# Designing a nanobody against a DUF3291 domain-containing protein

The target is a DUF3291 domain-containing protein from the Bacteroidota/Chlorobiota group: MLLSEYDERKIDLPYKMIVSLTKIELRTYSKLPAFFKFNGQIIQEIKQSNCVQFKVTGNWNLKVWYTMSLWQSEQDLLDFYRNGTHREAMKQATFFSQNMHTTRIESAQLISWKAAKKTLQSTENQPKNYKNKQ

The starting nanobody, numbered sequentially like the target, is: EVQLVESGGGLVQPGGSLRLSCTTSTSPLSLLEVGWYRQAPGKQRELVASITNGGILEYADSMKGRFTISRDNARNTVFLEMNNLTTEDTAVYYCNADKLTGGGELILYWGQGTQVTVSS

Backbone model:
């Protein structure tokens, strides 16, 4: 989401690990099959990337979904975002989602879902300064 | 947390065979979908083979006929039989498992990997 603001230079400090947090809100319950198909594709892409660890969960009504992914470096995360297969999959996300918010934090391990949701909520309410397309 | 331990890697001559093992702890293998992935230096990690807890198999196209994945739930072990190896099979082989927790989250786990080197 903020990728246009990043310098694409390599990260020189390999122990600065990154956790990417994403919140996805479905338009309606009838979009669950499309979401599950998309989620399956993303999980396969994750398994073939440099991602170190990954979790996904839904809220009780299955309308809001959260992911966390752990990466050895910001460059590894950026390479994943720029993958042509991933970019094509993300274009399909507008079919089933009404809102998607992503943020990243510096962490050597995945965090609790409580902390992840709090971080996503606090950054979701910030004005967007970048005018980037998803 | 699921711990995965790979073993069975090593040095083998071209045309040779190896059997890799992935043993799970802390969770019964019968509840997991397990796959083998590999990563050669400078390359992306790629699927080799996977097996669901229901026994459905998937192989990368280049591995068909040479590699066989199987599971032994009683021993909490998934095997990868690799035959007719070539130098292009040289890589670190990783075991991966998907776990669905009681809280409804899906978590991916990786082992530390086992080195396979094919060299004459």
């Amino acid at each position: 989401m903020l990728l246009s603001e990043y310098d694409e230079r390599k990260i020189d400090l390999p122990y600065k690990m990154i956790v990417s947090l994403t919140k996805i809100e479905l338009r309606t319950y009838s979009k669950l099959p499309a979401f599950f198909k998309f989620n399956g594709q993303i999980i396969q892409e994750i398994k073939q990337s440099n991602c170190v660890q990954f979790k996904v969960t839904g809220n009780w009504n299955l309308k809001v979904w959260y992911t966390m992914s752990l990466w050895q470096s910001e460059q590894d995360l950026l390479d994943f975002y720029r993958n042509g297969t991933h970019r094509e999959a993300m274009k399909q996300a507008t079919f089933f989602s009404q809102n998607m918010h992503t943020t990243r934090i510096e962490s050597a391990q995945l965090i609790s879902w409580k902390a992840a949701k709090k971080t996503l909520q606090s950054t979701e309410n910030q004005p967007k300064n970048y005018k980037n397309k998803q | 947390e699921v711990q995965l331990v790979e073993s069975g890697g090593g040095l083998v001559q071209p045309g040779g065979s190896l059997r890799l093992s992935c043993t799970t702890s802390t969770s019964p293998l019968s509840l997991l979908e397990v796959g083998w992935y590999r990563q050669a230096p400078g390359k992306q990690r790629e699927l080799v083979a996977s097996i669901t807890n229901g026994g459905i198999l998937e192989y990368a196209d280049s591995m068909k006929g040479r590699f066989t994945i199987s599971r032994d739930n009683a021993r909490n072990t998934v095997f990868l039989e690799m035959n007719n190896l070539t130098t292009e099979d040289t890589a670190v082989y990783y075991c991966n498992a998907d776990k669905l927790t009681g809280g409804g989250e899906l978590i991916l786990y990786w082992g530390q990997g086992t080195q396979v080197t094919v060299s004459s």

All structures and binding outcomes here are computational estimates, and none has been measured.

## CDR1 and CDR3 beside target K47 and V56

Trial 1, E33->L in CDR1, is predicted to improve binding. Binder E33 has no consistent partner on the target, whereas leucine just reaches target K47, on a helix. In the framework, binder Q44 gains contact with target Q48, and binder Q39 loses its hydrogen bond to target N50. These shifts do not clearly explain the gain. The variant becomes the template, the best design so far, on which further mutations are made.

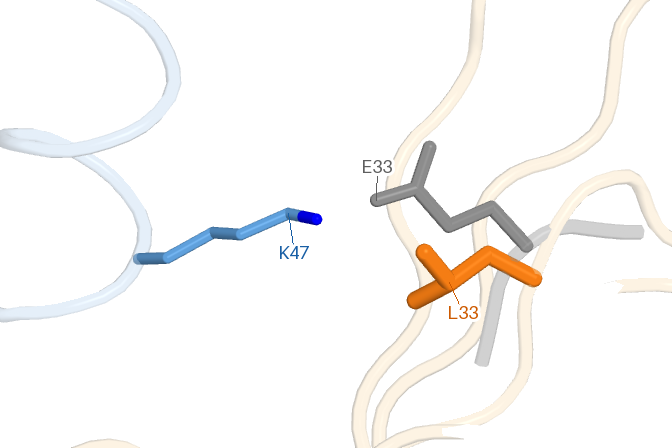
E33->L beside target K47, with the old side chain in gray, the new one in orange and the target in blue. In every panel, a dashed line is a polar contact in that particular model; a bond that most other predictions lack is treated as absent in the text.

Trial 2, L106->N in CDR3, is strongly disfavored by the calculation. Binder L106 rests against target V56, on a strand, and their backbones are hydrogen bonded. The variant cannot be placed reliably on the target, so its contacts are unknown. A small polar amide is probably a poor cover for valine, and the template keeps L106.

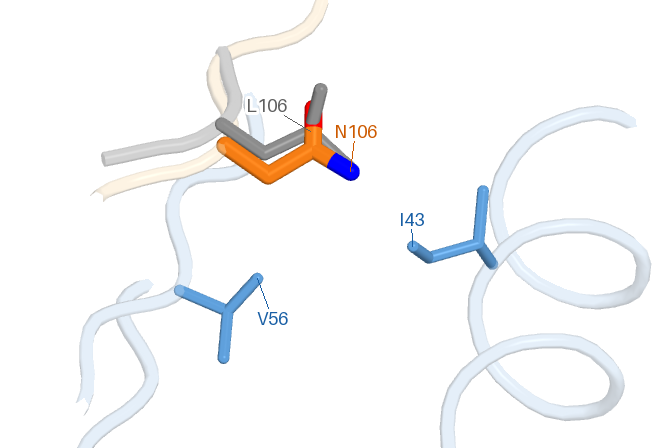
L106->N with target I43 and V56.

Trial 3 combines L33->F, D98->Y and E105->D and is far inferior by the score. In the template, L33 grazes target K47 and D98 forms a salt bridge with it. Binder E105 pairs with target K55 and hydrogen bonds to target W113. No dependable complex emerges. Removing one acid or shortening the other could be responsible, but the three mutations cannot be separated.

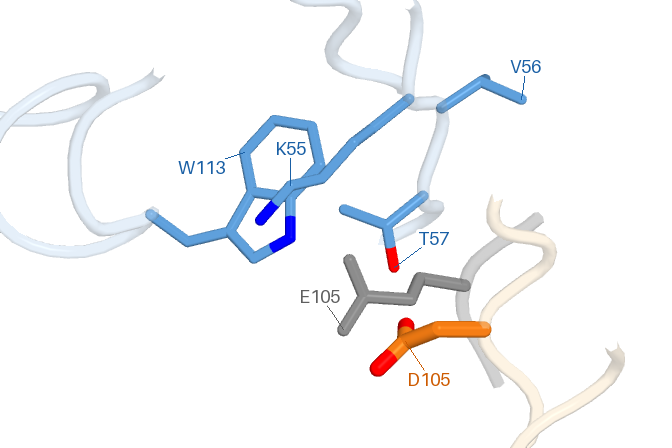
E105->D, overlaid on the template's pose, with target K55, V56, T57 and W113.

## CDR2

Trial 4, E58->K, is favored by the calculation. Neither side chain makes lasting contact with the target, and the only contact change is that binder Q44 leaves target Q48. The contacts therefore do not explain the result. The template now carries L33 and K58.

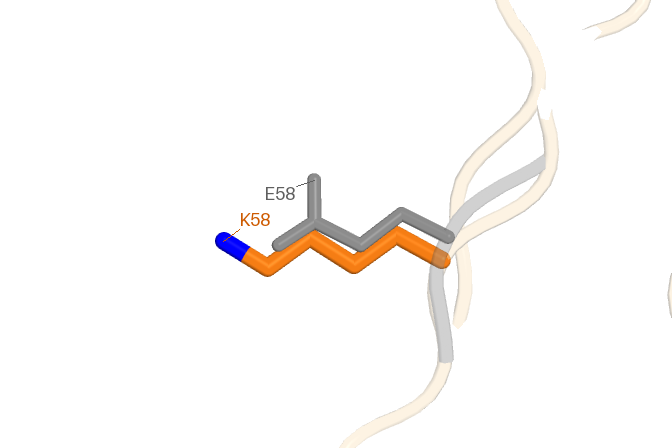
E58->K in the binder, with no target residue near enough to be drawn.

## CDR3 along the target's strand and helix

Trial 5, with D98->S, E105->M and I107->L, is predicted to be very damaging. It removes the acids that pair with target K47 and K55 and reshapes the side chain lying against K55. The variant has no convincing placement. Lost charge pairing is a plausible cause, though no single mutation can be blamed.

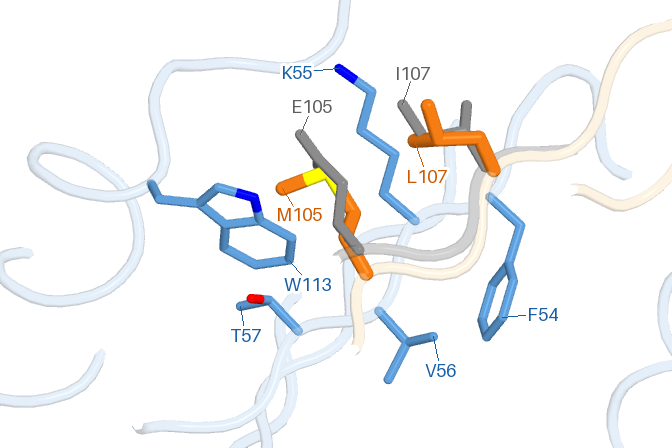
E105->M and I107->L with target F54, K55, V56, T57 and W113.

Trial 6 introduces L33->V, L106->G and L108->S and is predicted to impair binding severely. Binder L108 sits among target I43, K47 and F54 and pairs its backbone with F54, as binder L106 does with target V56. Binder L33 is peripheral. The variant's binding mode is unresolved. Glycine and serine can still make backbone hydrogen bonds, but they offer little nonpolar surface, which may leave the pairing unsupported.

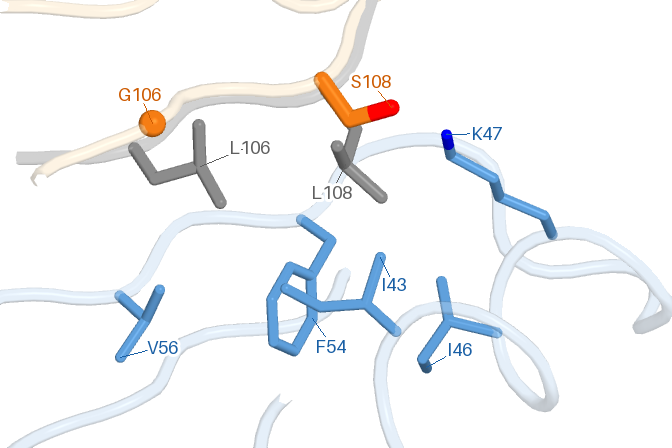
L108->S and L106->G, overlaid on the template's pose, with target I43, I46, K47, F54 and V56.

Trial 7, E105->Y alone, is far inferior by the score. The template's glutamate makes polar contacts with target K55 and W113, while tyrosine gives no trustworthy complex. This trial cannot distinguish the loss of the acid from the arrival of a bulky ring.

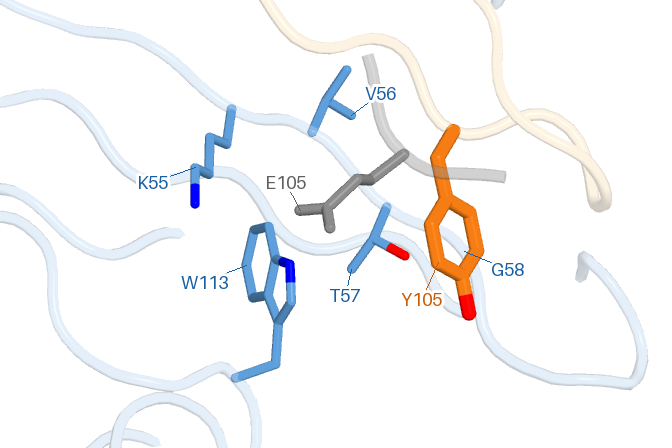
E105->Y with target K55, V56, T57, G58 and W113.

In trial 8, D98->L, L106->I and L108->F are strongly disfavored by the calculation. The acid facing target K47 is removed, and the leucines on target V56 and F54 change shape. New contacts cannot be assigned. All three replacements are hydrophobic, which suggests that hydrophobicity alone is not enough here.

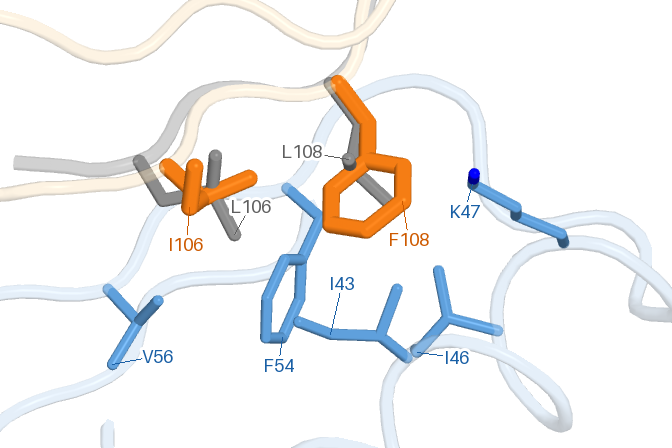
L108->F and L106->I, overlaid on the template's pose, with target I43, I46, K47, F54 and V56.

Trial 9 brings G104->N, E105->D and L106->R, a set predicted to be highly damaging. Binder G104 only skims target V56 and T57 in the template, and the variant finds no reliable fit. Arginine would put a charge beside nonpolar V56, and aspartate has less reach than glutamate, but the individual effects are unknown.

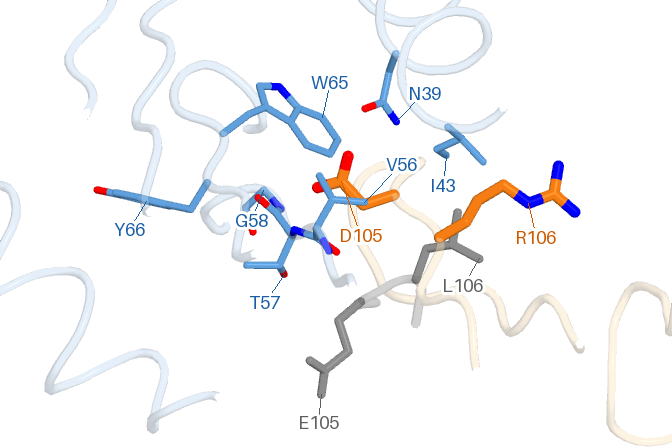
L106->R and E105->D, overlaid on the template's pose, with target residues including I43, V56, T57 and W65.

Trial 10, D98->Q, is predicted to impair binding greatly. Glutamine is polar but neutral, so it cannot reproduce the salt bridge to target K47, and the modelled complex becomes uncertain. This single mutation shows that D98 matters in the calculation, probably through its charge. Its loss may also have contributed in trials 3, 5 and 8. The template remains that of trial 4.

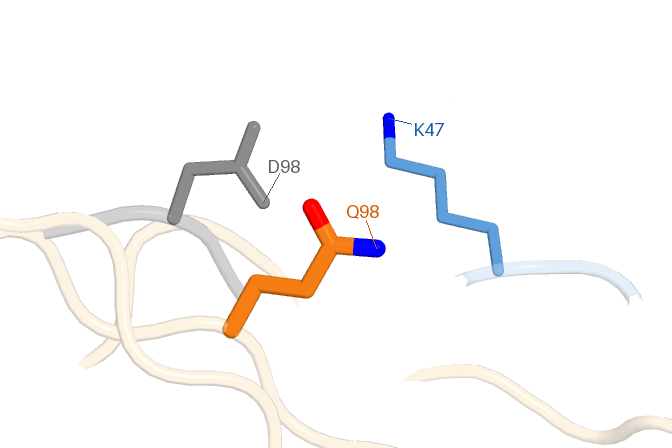
D98->Q beside target K47.

## CDR3 near target I43, G58 and W65

Trial 11 combines G104->N, L106->Y and I107->Q and is superior by the score. Where glycine made only glancing contact, binder N104 hydrogen bonds to the backbone of target G58 through both its backbone and its side chain, and lies against target G58 and W65. Binder Y106 keeps the backbone bond and packing with target V56 and extends to target I43 and F54. Binder Q107 rests on target K55, as isoleucine did. Meanwhile, binder E105 loses its bonds to target K55 and W113.

Longer strand pairing and broader nonpolar coverage plausibly outweigh that loss, although the credit belongs to the whole set. G104->N also appears in trial 9, so a poor combination need not condemn each of its members. All three mutations enter the template.

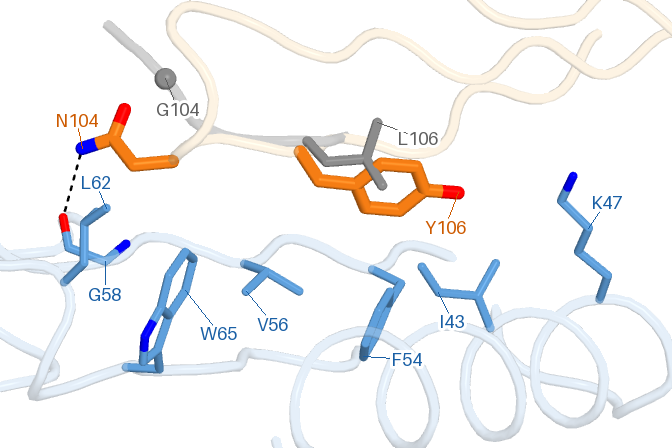
L106->Y and G104->N with target residues including I43, F54, V56, G58 and W65.

Trial 12, Y106->W, is disfavored by the calculation. Tryptophan retains the backbone bond to target V56 and contact with target I43, but no longer nestles against F54 or V56. The larger ring system appears to fit this patch less well, and Y106 stays.

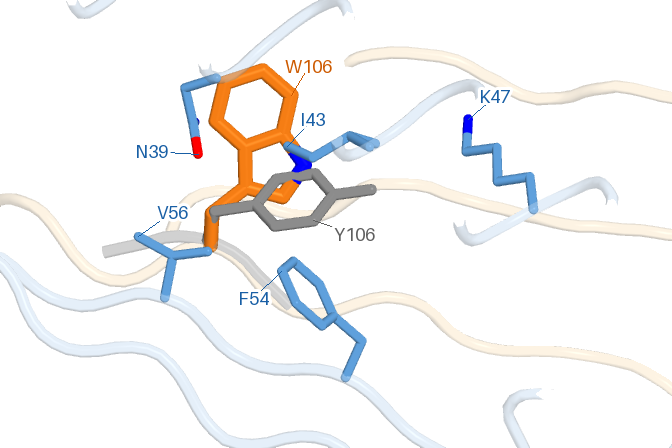
Y106->W with target N39, I43, K47, F54 and V56.

Trial 13, with N96->V, D98->W and Q107->V, is far inferior by the score. The template holds target K47 through a hydrogen bond from N96 and the salt bridge from D98, while Q107 contacts target K55. No credible arrangement is found for the variant. Losing both polar partners of K47 is a likely cause, consistent with trial 10.

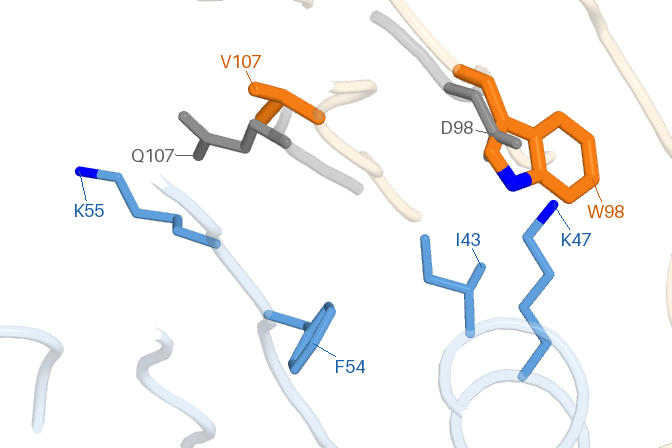
D98->W and Q107->V, overlaid on the template's pose, with target I43, K47, F54 and K55.

In trial 14, L33->K, N104->G and Y106->F are predicted to be very damaging. The mutations put a positive charge near target K47, remove the side chain that meets target G58 and W65, and take the hydroxyl off the ring covering target I43, F54 and V56. With no dependable structure for the variant, any of these could contribute.

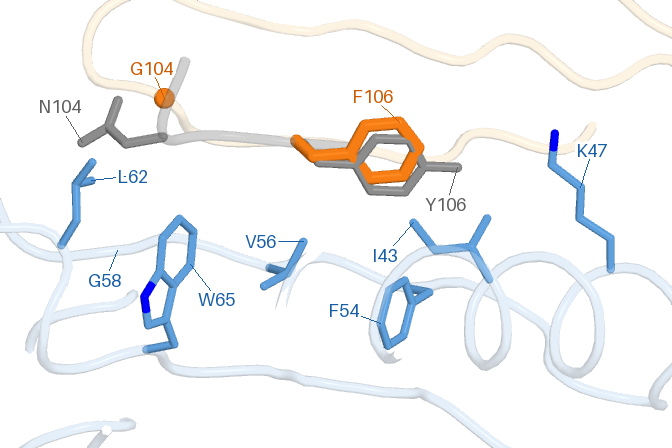
Y106->F and N104->G with target residues including I43, F54, V56, G58 and W65.

Trial 15 makes G103->N, N104->F and L108->N and is inferior by the score. Binder position 103 trades a faint contact with target W65 for faint ones with T57 and G58. Binder F104 leans on target L62 and W65 but lacks the hydrogen bonds to G58. Binder N108 keeps its backbone bond to target F54 while losing leucine's packing against K47 and F54. Binder N96 gains packing with target K47, apparently too little to compensate. The template is unchanged.

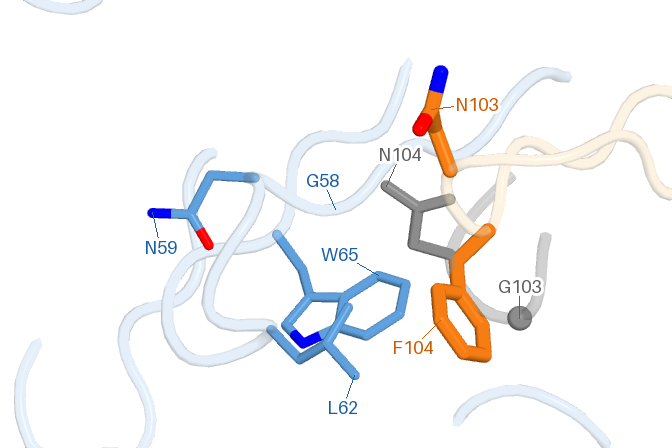
N104->F and G103->N with target G58, N59, L62 and W65.

## Binder position 105 and target T57

Trial 16 repeats E105->Y on the current template, and the calculation again strongly disfavors it. Here E105 only brushes target V56 and T57, yet tyrosine still leaves the complex poorly defined. A lost salt bridge therefore cannot explain both this result and trial 7. The position may tolerate rings poorly, though the contacts do not show why.

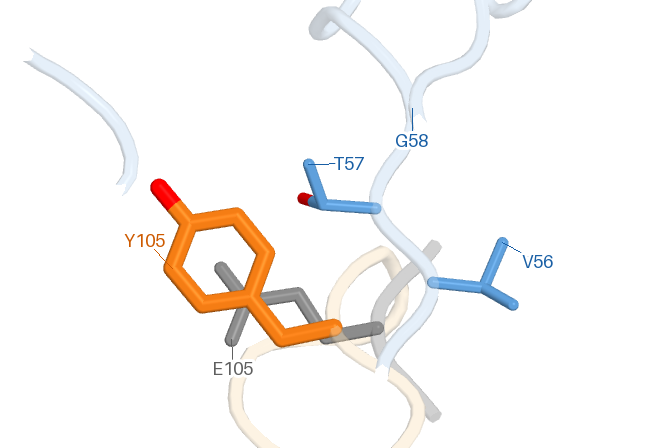
E105->Y with target V56, T57 and G58.

Trial 17, E105->H, is predicted to impair binding, though less than tyrosine. Histidine gains a hydrogen bond to target T57, which glutamate only brushes, so the contacts do not account for the decline. An added hydrogen bond does not guarantee a better design, and E105 stays.

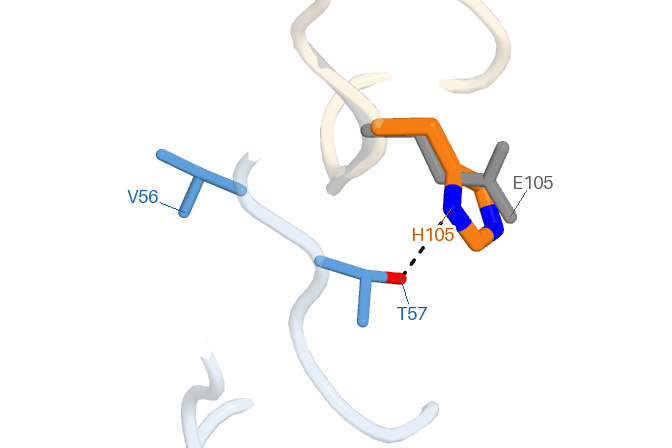
E105->H with target V56 and T57.

## The whole interface

The best design overall is that of trial 11, carrying E33->L, E58->K, G104->N, L106->Y and I107->Q. It is far superior to the starting nanobody by the score, and its interface is predicted with confidence.

Its sequence is: EVQLVESGGGLVQPGGSLRLSCTTSTSPLSLLLVGWYRQAPGKQRELVASITNGGILKYADSMKGRFTISRDNARNTVFLEMNNLTTEDTAVYYCNADKLTGGNEYQLYWGQGTQVTVSS

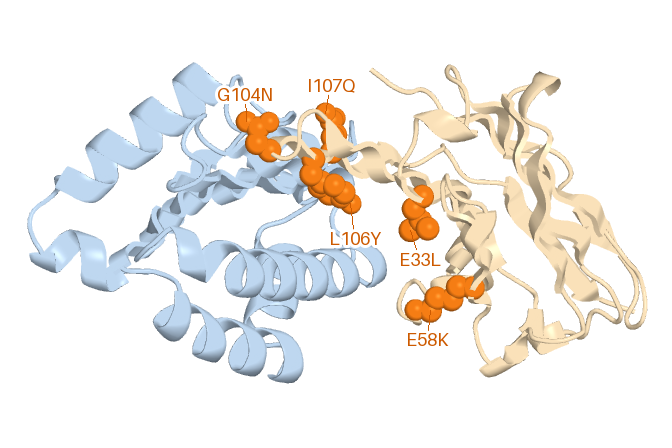
The final complex, with the target in pale blue, the binder in pale orange and the side chains that differ from the start as orange spheres.

The predictions favor a CDR3 whose backbone pairs with the target's strand, joining binder positions 104, 106 and 108 to target G58, V56 and F54, respectively. The preferred side chains are a hydrogen-bonding asparagine at 104, a tyrosine at 106 spanning target I43, F54 and V56, and a nonpolar leucine at 108. The evidence for 104 and 108 comes from combined mutations.

On the helix, the predictions favor surrounding target K47 with an acid at binder 98, an amide at 96 and the framework aromatics Y37 and W110. Binder Q39 and R45 meet target N50 and Q48, though none of these framework residues is tested. Binder L33, K58 and E105 are also preferred, for reasons the contacts leave open.

The calculations argue against neutralizing binder D98, placing tyrosine or histidine at 105, and using either a small polar asparagine or an oversized tryptophan at 106.